# Antibody variants against an SMI1/KNR4 family protein

Target, an SMI1/KNR4 family protein from Pseudomonadota: MDAFQFNKEVKPLLKGYSVEYSTFANGDFGELERIELEGFNKLATVEFWSEGWIGIDIYDYAGDEQVMNILLSPEEKDLVPKAFEKFLDTLNRNS

Starting antibody Fv: VH: QVQLVQSGAEVKKPGASVKVSCKASGYTFTGWYMHWVRQAPGQGLEWMGRINPKIDRSKYAPRLQDRVTMTRDTSTSTVYMELSSLRSEDTAVYYCAREELPNSIAYWGQGTTVTVSS VL: DVVMTQSPLSLPVTLGQPASISCKSSQSLVHDDGTTFFHWFQQRPGQSPRRLIYKVSIRASGVPDRFSGSGSGTDFTLKISRVEAEDVGVYYCMQALHTPYTFGQGTRLEIK

Predicted starting complex, target first:
Amino acid sequence: MDAFQFNKEVKPLLKGYSVEYSTFANGDFGELERIELEGFNKLATVEFWSEGWIGIDIYDYAGDEQVMNILLSPEEKDLVPKAFEKFLDTLNRNS
Amino acid sequence: QVQLVQSGAEVKKPGASVKVSCKASGYTFTGWYMHWVRQAPGQGLEWMGRINPKIDRSKYAPRLQDRVTMTRDTSTSTVYMELSSLRSEDTAVYYCAREELPNSIAYWGQGTTVTVSS
Amino acid sequence: DVVMTQSPLSLPVTLGQPASISCKSSQSLVHDDGTTFFHWFQQRPGQSPRRLIYKVSIRASGVPDRFSGSGSGTDFTLKISRVEAEDVGVYYCMQALHTPYTFGQGTRLEIK
Repeated sequence: MDAFQFNKEVKPLLKGYSVEYSTFANGDFGELERIELEGFNKLATVEFWSEGWIGIDIYDYAGDEQVMNILLSPEEKDLVPKAFEKFLDTLNRNS
Repeated sequence: QVQLVQSGAEVKKPGASVKVSCKASGYTFTGWYMHWVRQAPGQGLEWMGRINPKIDRSKYAPRLQDRVTMTRDTSTSTVYMELSSLRSEDTAVYYCAREELPNSIAYWGQGTTVTVSS
Repeated sequence: DVVMTQSPLSLPVTLGQPASISCKSSQSLVHDDGTTFFHWFQQRPGQSPRRLIYKVSIRASGVPDRFSGSGSGTDFTLKISRVEAEDVGVYYCMQALHTPYTFGQGTRLEIK
């Protein structure tokens, strides 16, 4: 999973979210591609570092809490499908 | 270059408040959580809380939540930590620190010494 | 609160010899999704802390390969294969899974 694959396979399953893309250079883990989704009282952040790290964060404004908080290393590729399954379930729940 | 430059040292009396600033430069200010961590003289590190400067939301350590407020000013790329009802045990060096990876503090300010004495 | 317990609290070491620092948490630091939010920081005399090891075993940029981290669950270890003079300072473990985030008491490494 990278930002291109996210746009192709995950983003189309998310309706009603505004989406913002940003890129940051010169980090300890390479170039960062960040995708931010906002809607339904949630702010979700998905981060892809060029060295293979993946971060997923979901903040719920209504509950004032972080409801998802995952950081996967390049060696944890087998956990990626489950992480994005939980991400989709969380963002597609009725609020 | 990520830089976090904090306000200068402060001397306060018990019962007063202190507001420490942390001016950020070299990155997109609203894109990263900022933490505050303090260190009493000769002691270890204590996490005080964090702020998401994009949405102005904070999470505080429970033992401080009644006395600490974290705010930001996006126009000046500055985060503030205010601690009220100061006690002598609040004497410490106060650090702002920015995340890079989620829940991983990467860049620290130079620290601000706050001395609370009668 | 998660209590982080370091041992030893004082670690005098001869130059060139190995050093090992233990950190134990009062709760598992493994998130249900498999992430372990455990980090090591180094604080040299008169300086701000700096990130040394994050996510158990990954060295931060600029950290020499003589530093290594290991562990799982509740038991974590920082090792220095050959201590050098610039390694003098206090080493802190930190957990960042459960709020409030908490640090160990610190281990003071000194050259004897």

The site lies mostly on the target's strands. Heavy-chain CDR-H3 rests against a hydrophobic patch of target F29, W49, W53 and L71, while light-chain CDR-L1 lies along target N69 to L71. Around them, basic antibody residues pair with target E20, D28, E36 and E76.

Nothing here is measured: the structures are predicted, and each change in binding is a computed judgement of the modelled interface. Numbering is sequential along each chain. Each step is compared with the parent sequence, meaning the best design so far.

## The hydrophobic patch and its surroundings

Q: In step 1, what does heavy-chain P102I do?

A: Computed binding goes down. In the parent sequence, this CDR-H3 proline sits against target W49 and L71. The variant cannot be placed reliably, so its contacts offer no explanation.

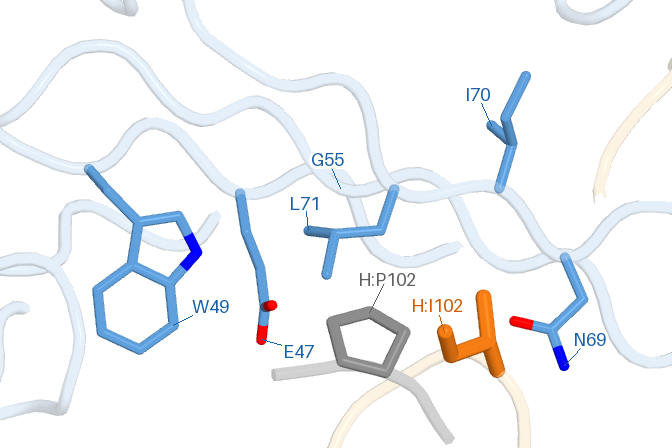
Heavy-chain P102I near target W49 and L71, with the old side chain gray, the new one orange and target residues blue. The close-ups each come from a single predicted structure, whose polar contacts are dashed; the text goes by what most predictions agree on, which may be fewer bonds.

Q: Step 2 tries the smaller valine, heavy-chain P102V. How does it compare?

A: It too is predicted to bind more weakly. Its pose is uncertain, leaving open whether valine can replace the proline ring against target W49 and L71.

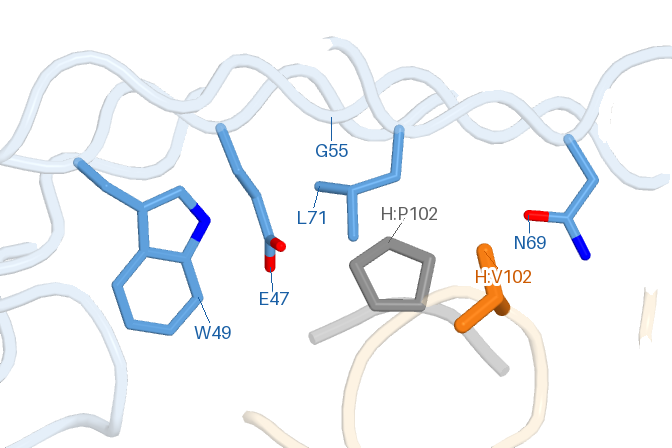
Heavy-chain P102V with target W49, G55 and L71.

Q: What about an aromatic ring, heavy-chain P102Y, in step 3?

A: Computed binding falls sharply. Tyrosine may be too bulky for the space beside target W49 and L71, though no dependable pose confirms this.

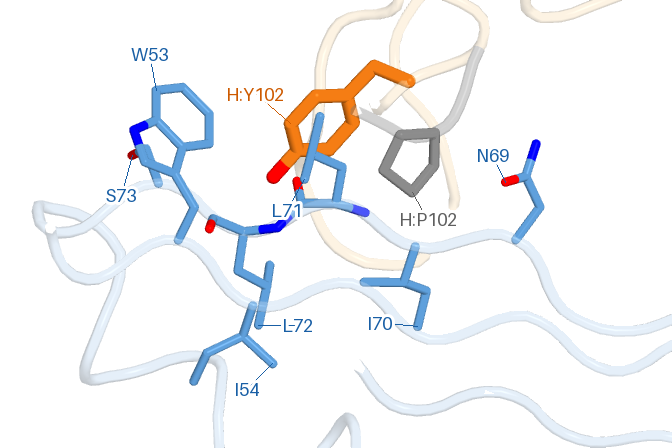
Heavy-chain P102Y laid onto the parent's pose, near target W53, N69 and L71.

Q: Step 4 combines heavy-chain G31S+P53L with light-chain T35S. What follows?

A: The variant is predicted to bind more weakly. In the parent, the heavy-chain G31 backbone hydrogen-bonds to target R34, light-chain T35 bonds to the target L71 backbone, and heavy-chain P53 has no consistent target contact. With three swaps and an unresolved pose, the cause cannot be assigned.

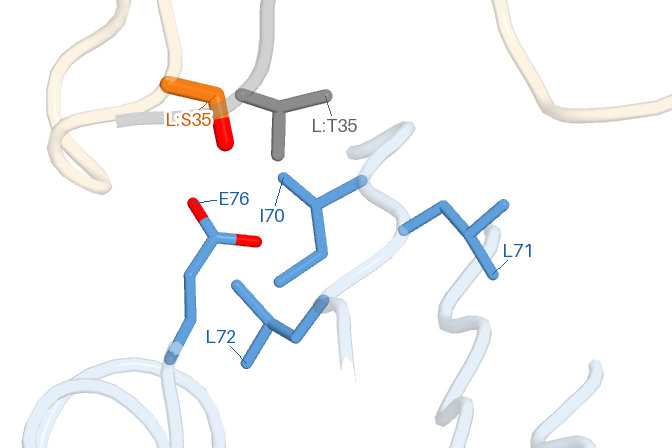
Light-chain T35S beside target I70, L71 and L72.

Q: How do heavy-chain E100I+L101I and light-chain S61Y fare in step 5?

A: Computed binding drops, so the starting design remains the parent sequence. There, heavy-chain E100 hydrogen-bonds to the target D28 backbone, light-chain S61 touches the same aspartate, and heavy-chain L101 meets all four residues of the hydrophobic patch. The swaps remove an acid lying near another acid, but also its hydrogen-bonding group. No trustworthy pose shows which change matters.

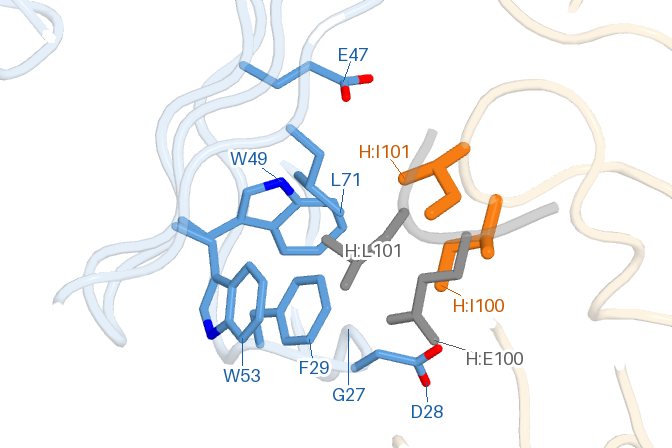
Heavy-chain E100I+L101I with target D28, F29, W49 and W53.

## The CDR-L1 edge

Q: Step 6 makes light-chain D33Y. What is the effect?

A: The variant is predicted to bind much more tightly and becomes the parent sequence. Aspartate touches only target I70. Tyrosine keeps that contact and reaches target K82, A83 and the helical K86. Its broad ring probably covers nonpolar surface, including the lysines' carbon chains, that a short, charged side chain cannot.

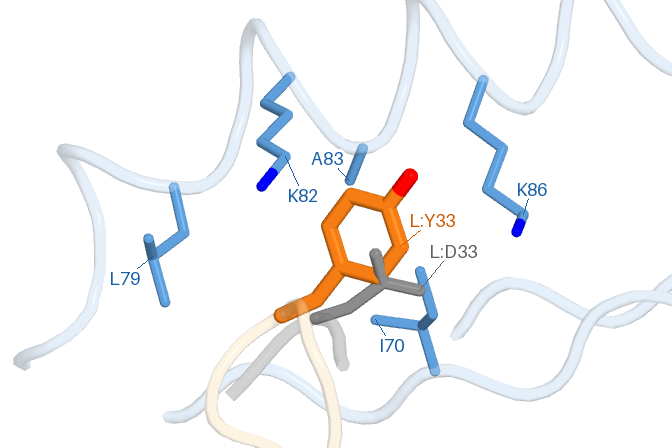
Light-chain D33Y with target I70, K82, A83 and K86.

Q: What does nearby light-chain H31N do in step 7?

A: Computed binding goes down, and the swap is dropped. Histidine only grazes target N69, whereas asparagine hydrogen-bonds to its backbone. The contacts do not explain the decline, a reminder that an added hydrogen bond need not be a net gain.

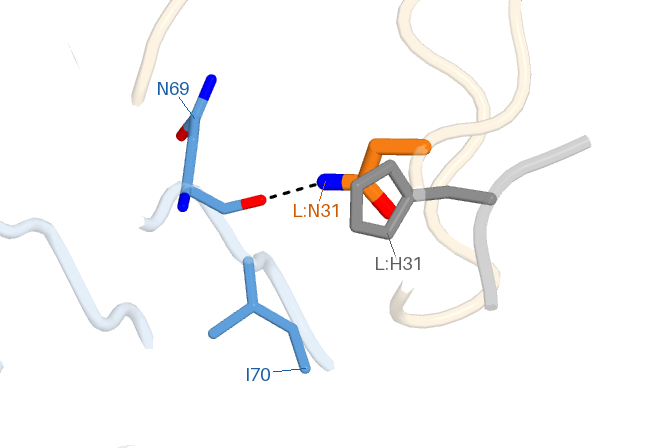
Light-chain H31N beside target N69 and I70.

## The tip of CDR-H3

Q: Step 8 tries heavy-chain P102W. How does it fare?

A: Much weaker binding is predicted. Proline's contacts with target W49 and L71 give way to tryptophan's with T45, E47 and D57, and heavy-chain E100 loses its bond to the target D28 backbone. As with tyrosine, bulk is a plausible cause: the large ring ends up against polar and acidic groups and seems to disturb the loop.

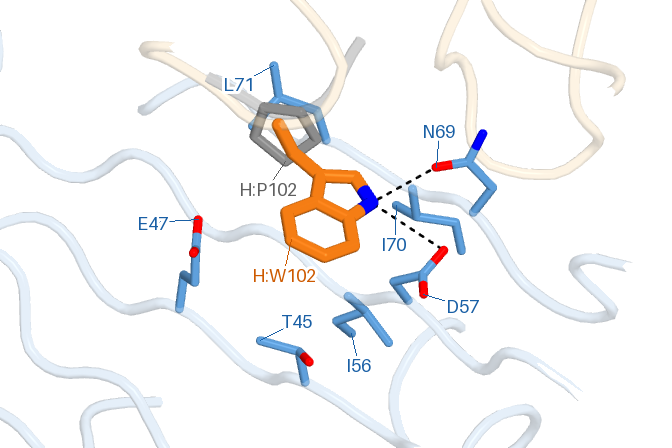
Heavy-chain P102W with target T45, E47 and D57.

Q: And heavy-chain L101E, in step 9?

A: Computed binding falls steeply, so leucine stays. It nestles among target F29, W49, W53 and L71. The variant has no reliable pose, but burying a carboxylate among those nonpolar side chains would probably be costly.

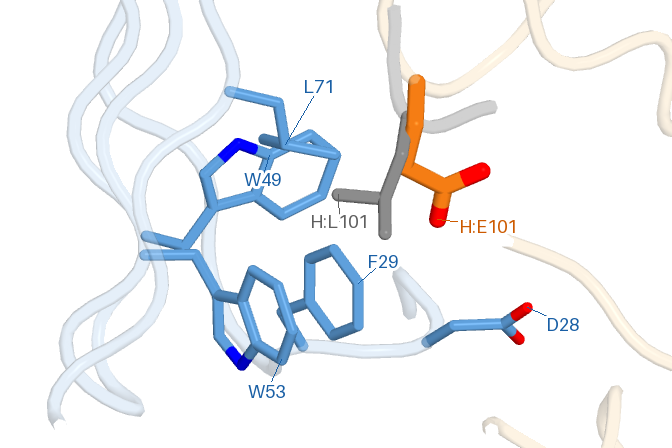
Heavy-chain L101E among target F29, W49, W53 and L71.

## The light-chain loops

Q: What comes of light-chain V30L+H31N+I58T in step 10?

A: Computed binding goes up, and all three swaps enter the parent sequence. Light-chain N31 again bonds to the target N69 backbone, T58 touches target W53 as isoleucine does, and position 30 has no lasting target contact either way. Light-chain Y33 also trades target K82 and A83 for M68. Since H31N alone lowers computed binding, one or both companions evidently matter, but their shares cannot be separated.

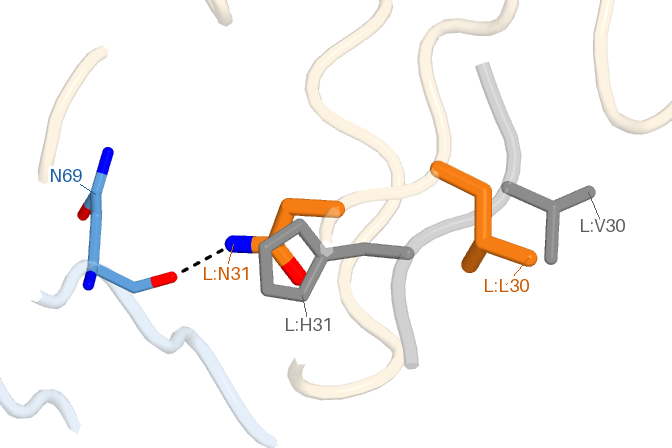
Light-chain V30L+H31N near target N69.

## CDR-H3 and the target's strands

Q: Step 11 makes heavy-chain P102I in this parent sequence. What happens?

A: It is predicted to bind more tightly and is carried forward. Isoleucine lies against target G55 and I56 instead of W49 and L71. Heavy-chain W32 and E100 gain contact with target W49, and heavy-chain I55 with target L43. A branched aliphatic group may suit the open surface over a strand glycine. The same swap lowers computed binding in step 1, so its value appears to depend on the intervening light-chain changes.

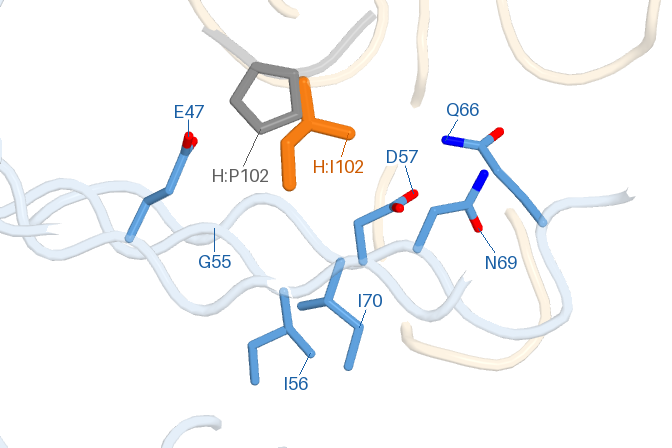
Heavy-chain P102I with target G55, I56 and D57.

Q: Next door, what does heavy-chain N103P do in step 12?

A: Computed binding drops a long way. Asparagine hydrogen-bonds to target Q66, while proline merely brushes N69. Heavy-chain I102 also leaves target G55 and I56, and heavy-chain R57 loses its bond to target Y59. Proline removes a polar group and probably reshapes the loop too.

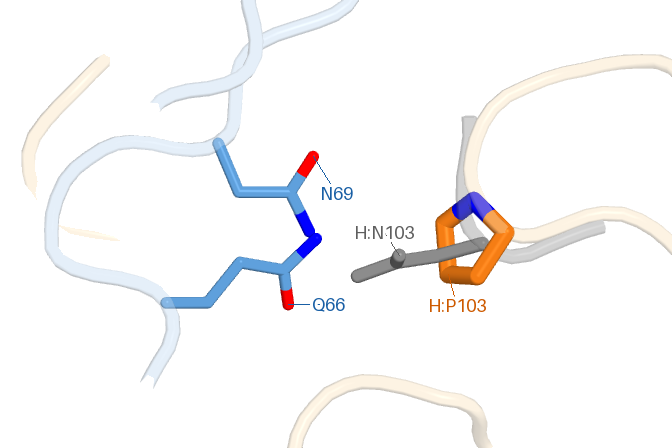
Heavy-chain N103P beside target Q66 and N69.

Q: Step 13 pairs heavy-chain N103P with light-chain Y33D+T36Y. What is the result?

A: This variant is predicted to bind far more weakly. The bond to target Q66 is lost again. Light-chain Y33 in the parent bonds to the target V67 backbone and touches M68, I70 and K86, of which aspartate keeps only I70. Light-chain position 36 has no steady target partner before or after, and heavy-chain I55 and R57 lose contacts. Steps 6 and 12 suggest that Y33D and N103P both contribute.

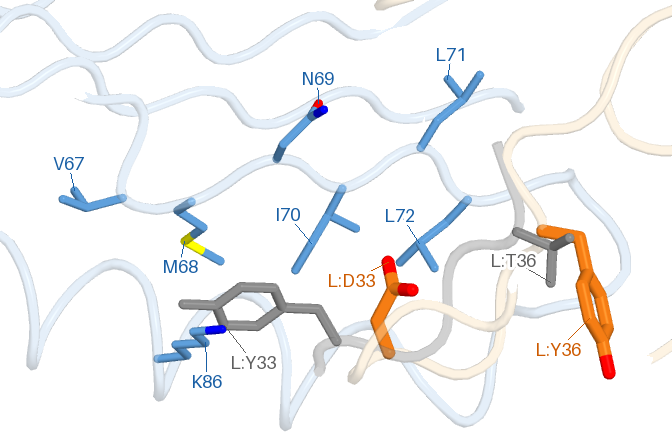
Light-chain Y33D+T36Y with target V67, M68, I70 and K86.

## The charged and polar rim

Q: How do heavy-chain K54H+E100R and light-chain Y33F fare in step 14?

A: Computed binding goes down sharply. Heavy-chain H54 lacks lysine's salt bridges to target E20 and E36. Heavy-chain R100 leaves target D28 and pairs with E47, but also approaches the like-charged R34. Light-chain F33 keeps tyrosine's packing without the bond to target V67. Heavy-chain W32 and L101 lose target F24 and W53, respectively. These losses seem to outweigh the new contacts, though no single swap can be blamed.

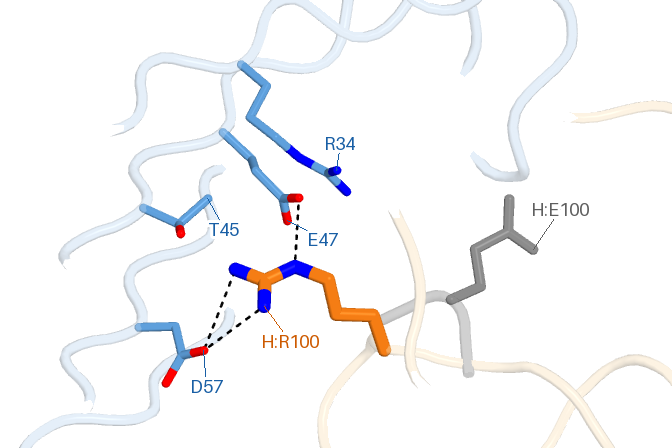
Heavy-chain E100R, with the parent laid onto the new pose, near target R34, T45 and E47.

Q: What does heavy-chain Y107N do in step 15?

A: Computed binding is essentially unchanged, and the parent sequence stands. The CDR-H3 tyrosine hydrogen-bonds to target D28, while asparagine finds no regular partner. Light-chain T58 gains target F29, and light-chain D32 loses a backbone bond to target K86. The tyrosine's bond may be worth little, or the changes may cancel.

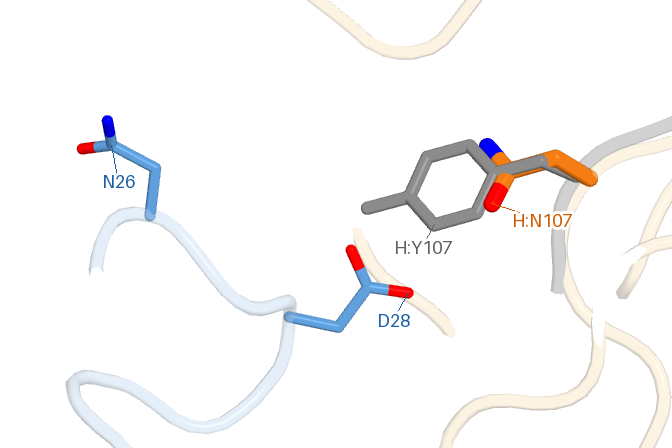
Heavy-chain Y107N near target N26 and D28.

Q: Step 16 combines heavy-chain R50S+I55L with light-chain F37T. What follows?

A: Weaker binding is predicted, and none of the swaps is kept. Heavy-chain L55 retains target L43 but loses Y59 and Y61, and heavy-chain S50 gives up a faint contact with target Q66. Light-chain T37 only skims target N69, where phenylalanine packs. New contacts appear elsewhere, but heavy-chain R57 loses its bonds to target Y59 and Y61. A looser fit of CDR-H2 may contribute, although no swap is tested alone.

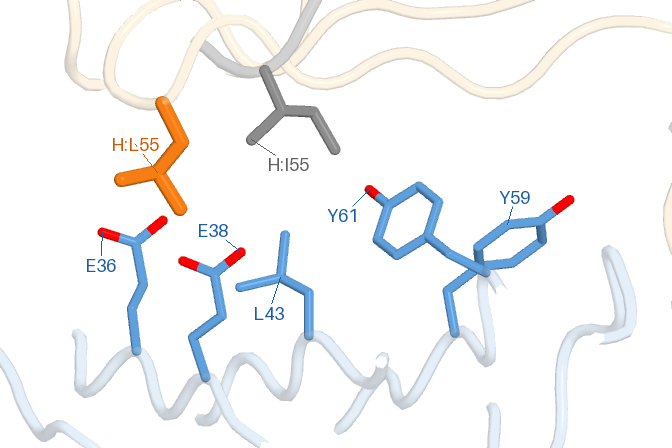
Heavy-chain I55L with target L43, Y59 and Y61.

## The whole interface

The best design carries heavy-chain P102I and light-chain V30L+H31N+D33Y+I58T. Its interface is modelled with confidence, and it is predicted to bind much more tightly than the start.

Its sequence: VH: QVQLVQSGAEVKKPGASVKVSCKASGYTFTGWYMHWVRQAPGQGLEWMGRINPKIDRSKYAPRLQDRVTMTRDTSTSTVYMELSSLRSEDTAVYYCAREELINSIAYWGQGTTVTVSS VL: DVVMTQSPLSLPVTLGQPASISCKSSQSLLNDYGTTFFHWFQQRPGQSPRRLIYKVSTRASGVPDRFSGSGSGTDFTLKISRVEAEDVGVYYCMQALHTPYTFGQGTRLEIK

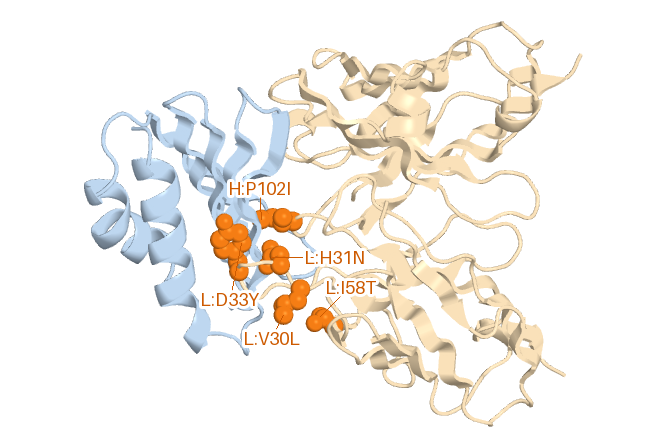
The final complex, with the target pale blue, the antibody pale orange and side chains that differ from the start as orange spheres.

At the centre, the predictions favor a nonpolar heavy-chain L101 in the target's aromatic patch and a polar heavy-chain N103 within reach of target Q66. Between them, position 102 prefers a moderately sized nonpolar residue: proline with the starting light chain, isoleucine with the final one. At the edge, they favor tyrosine at light-chain 33, spanning target I70 and K86.

The best design also keeps heavy-chain K54 against target E20 and E36, and heavy-chain I55 and R57 against target Y59 and Y61, although support for these comes only from combined swaps or indirect changes. The salt bridges from light-chain R51 and K55 to target D28 and E76 persist but are untested.

The predictions disfavor an acid at heavy-chain 101, a large aromatic at 102 and proline at 103. They also caution against judging a swap in only one setting, since heavy-chain P102I and light-chain H31N each lower computed binding once, yet both belong to the best design.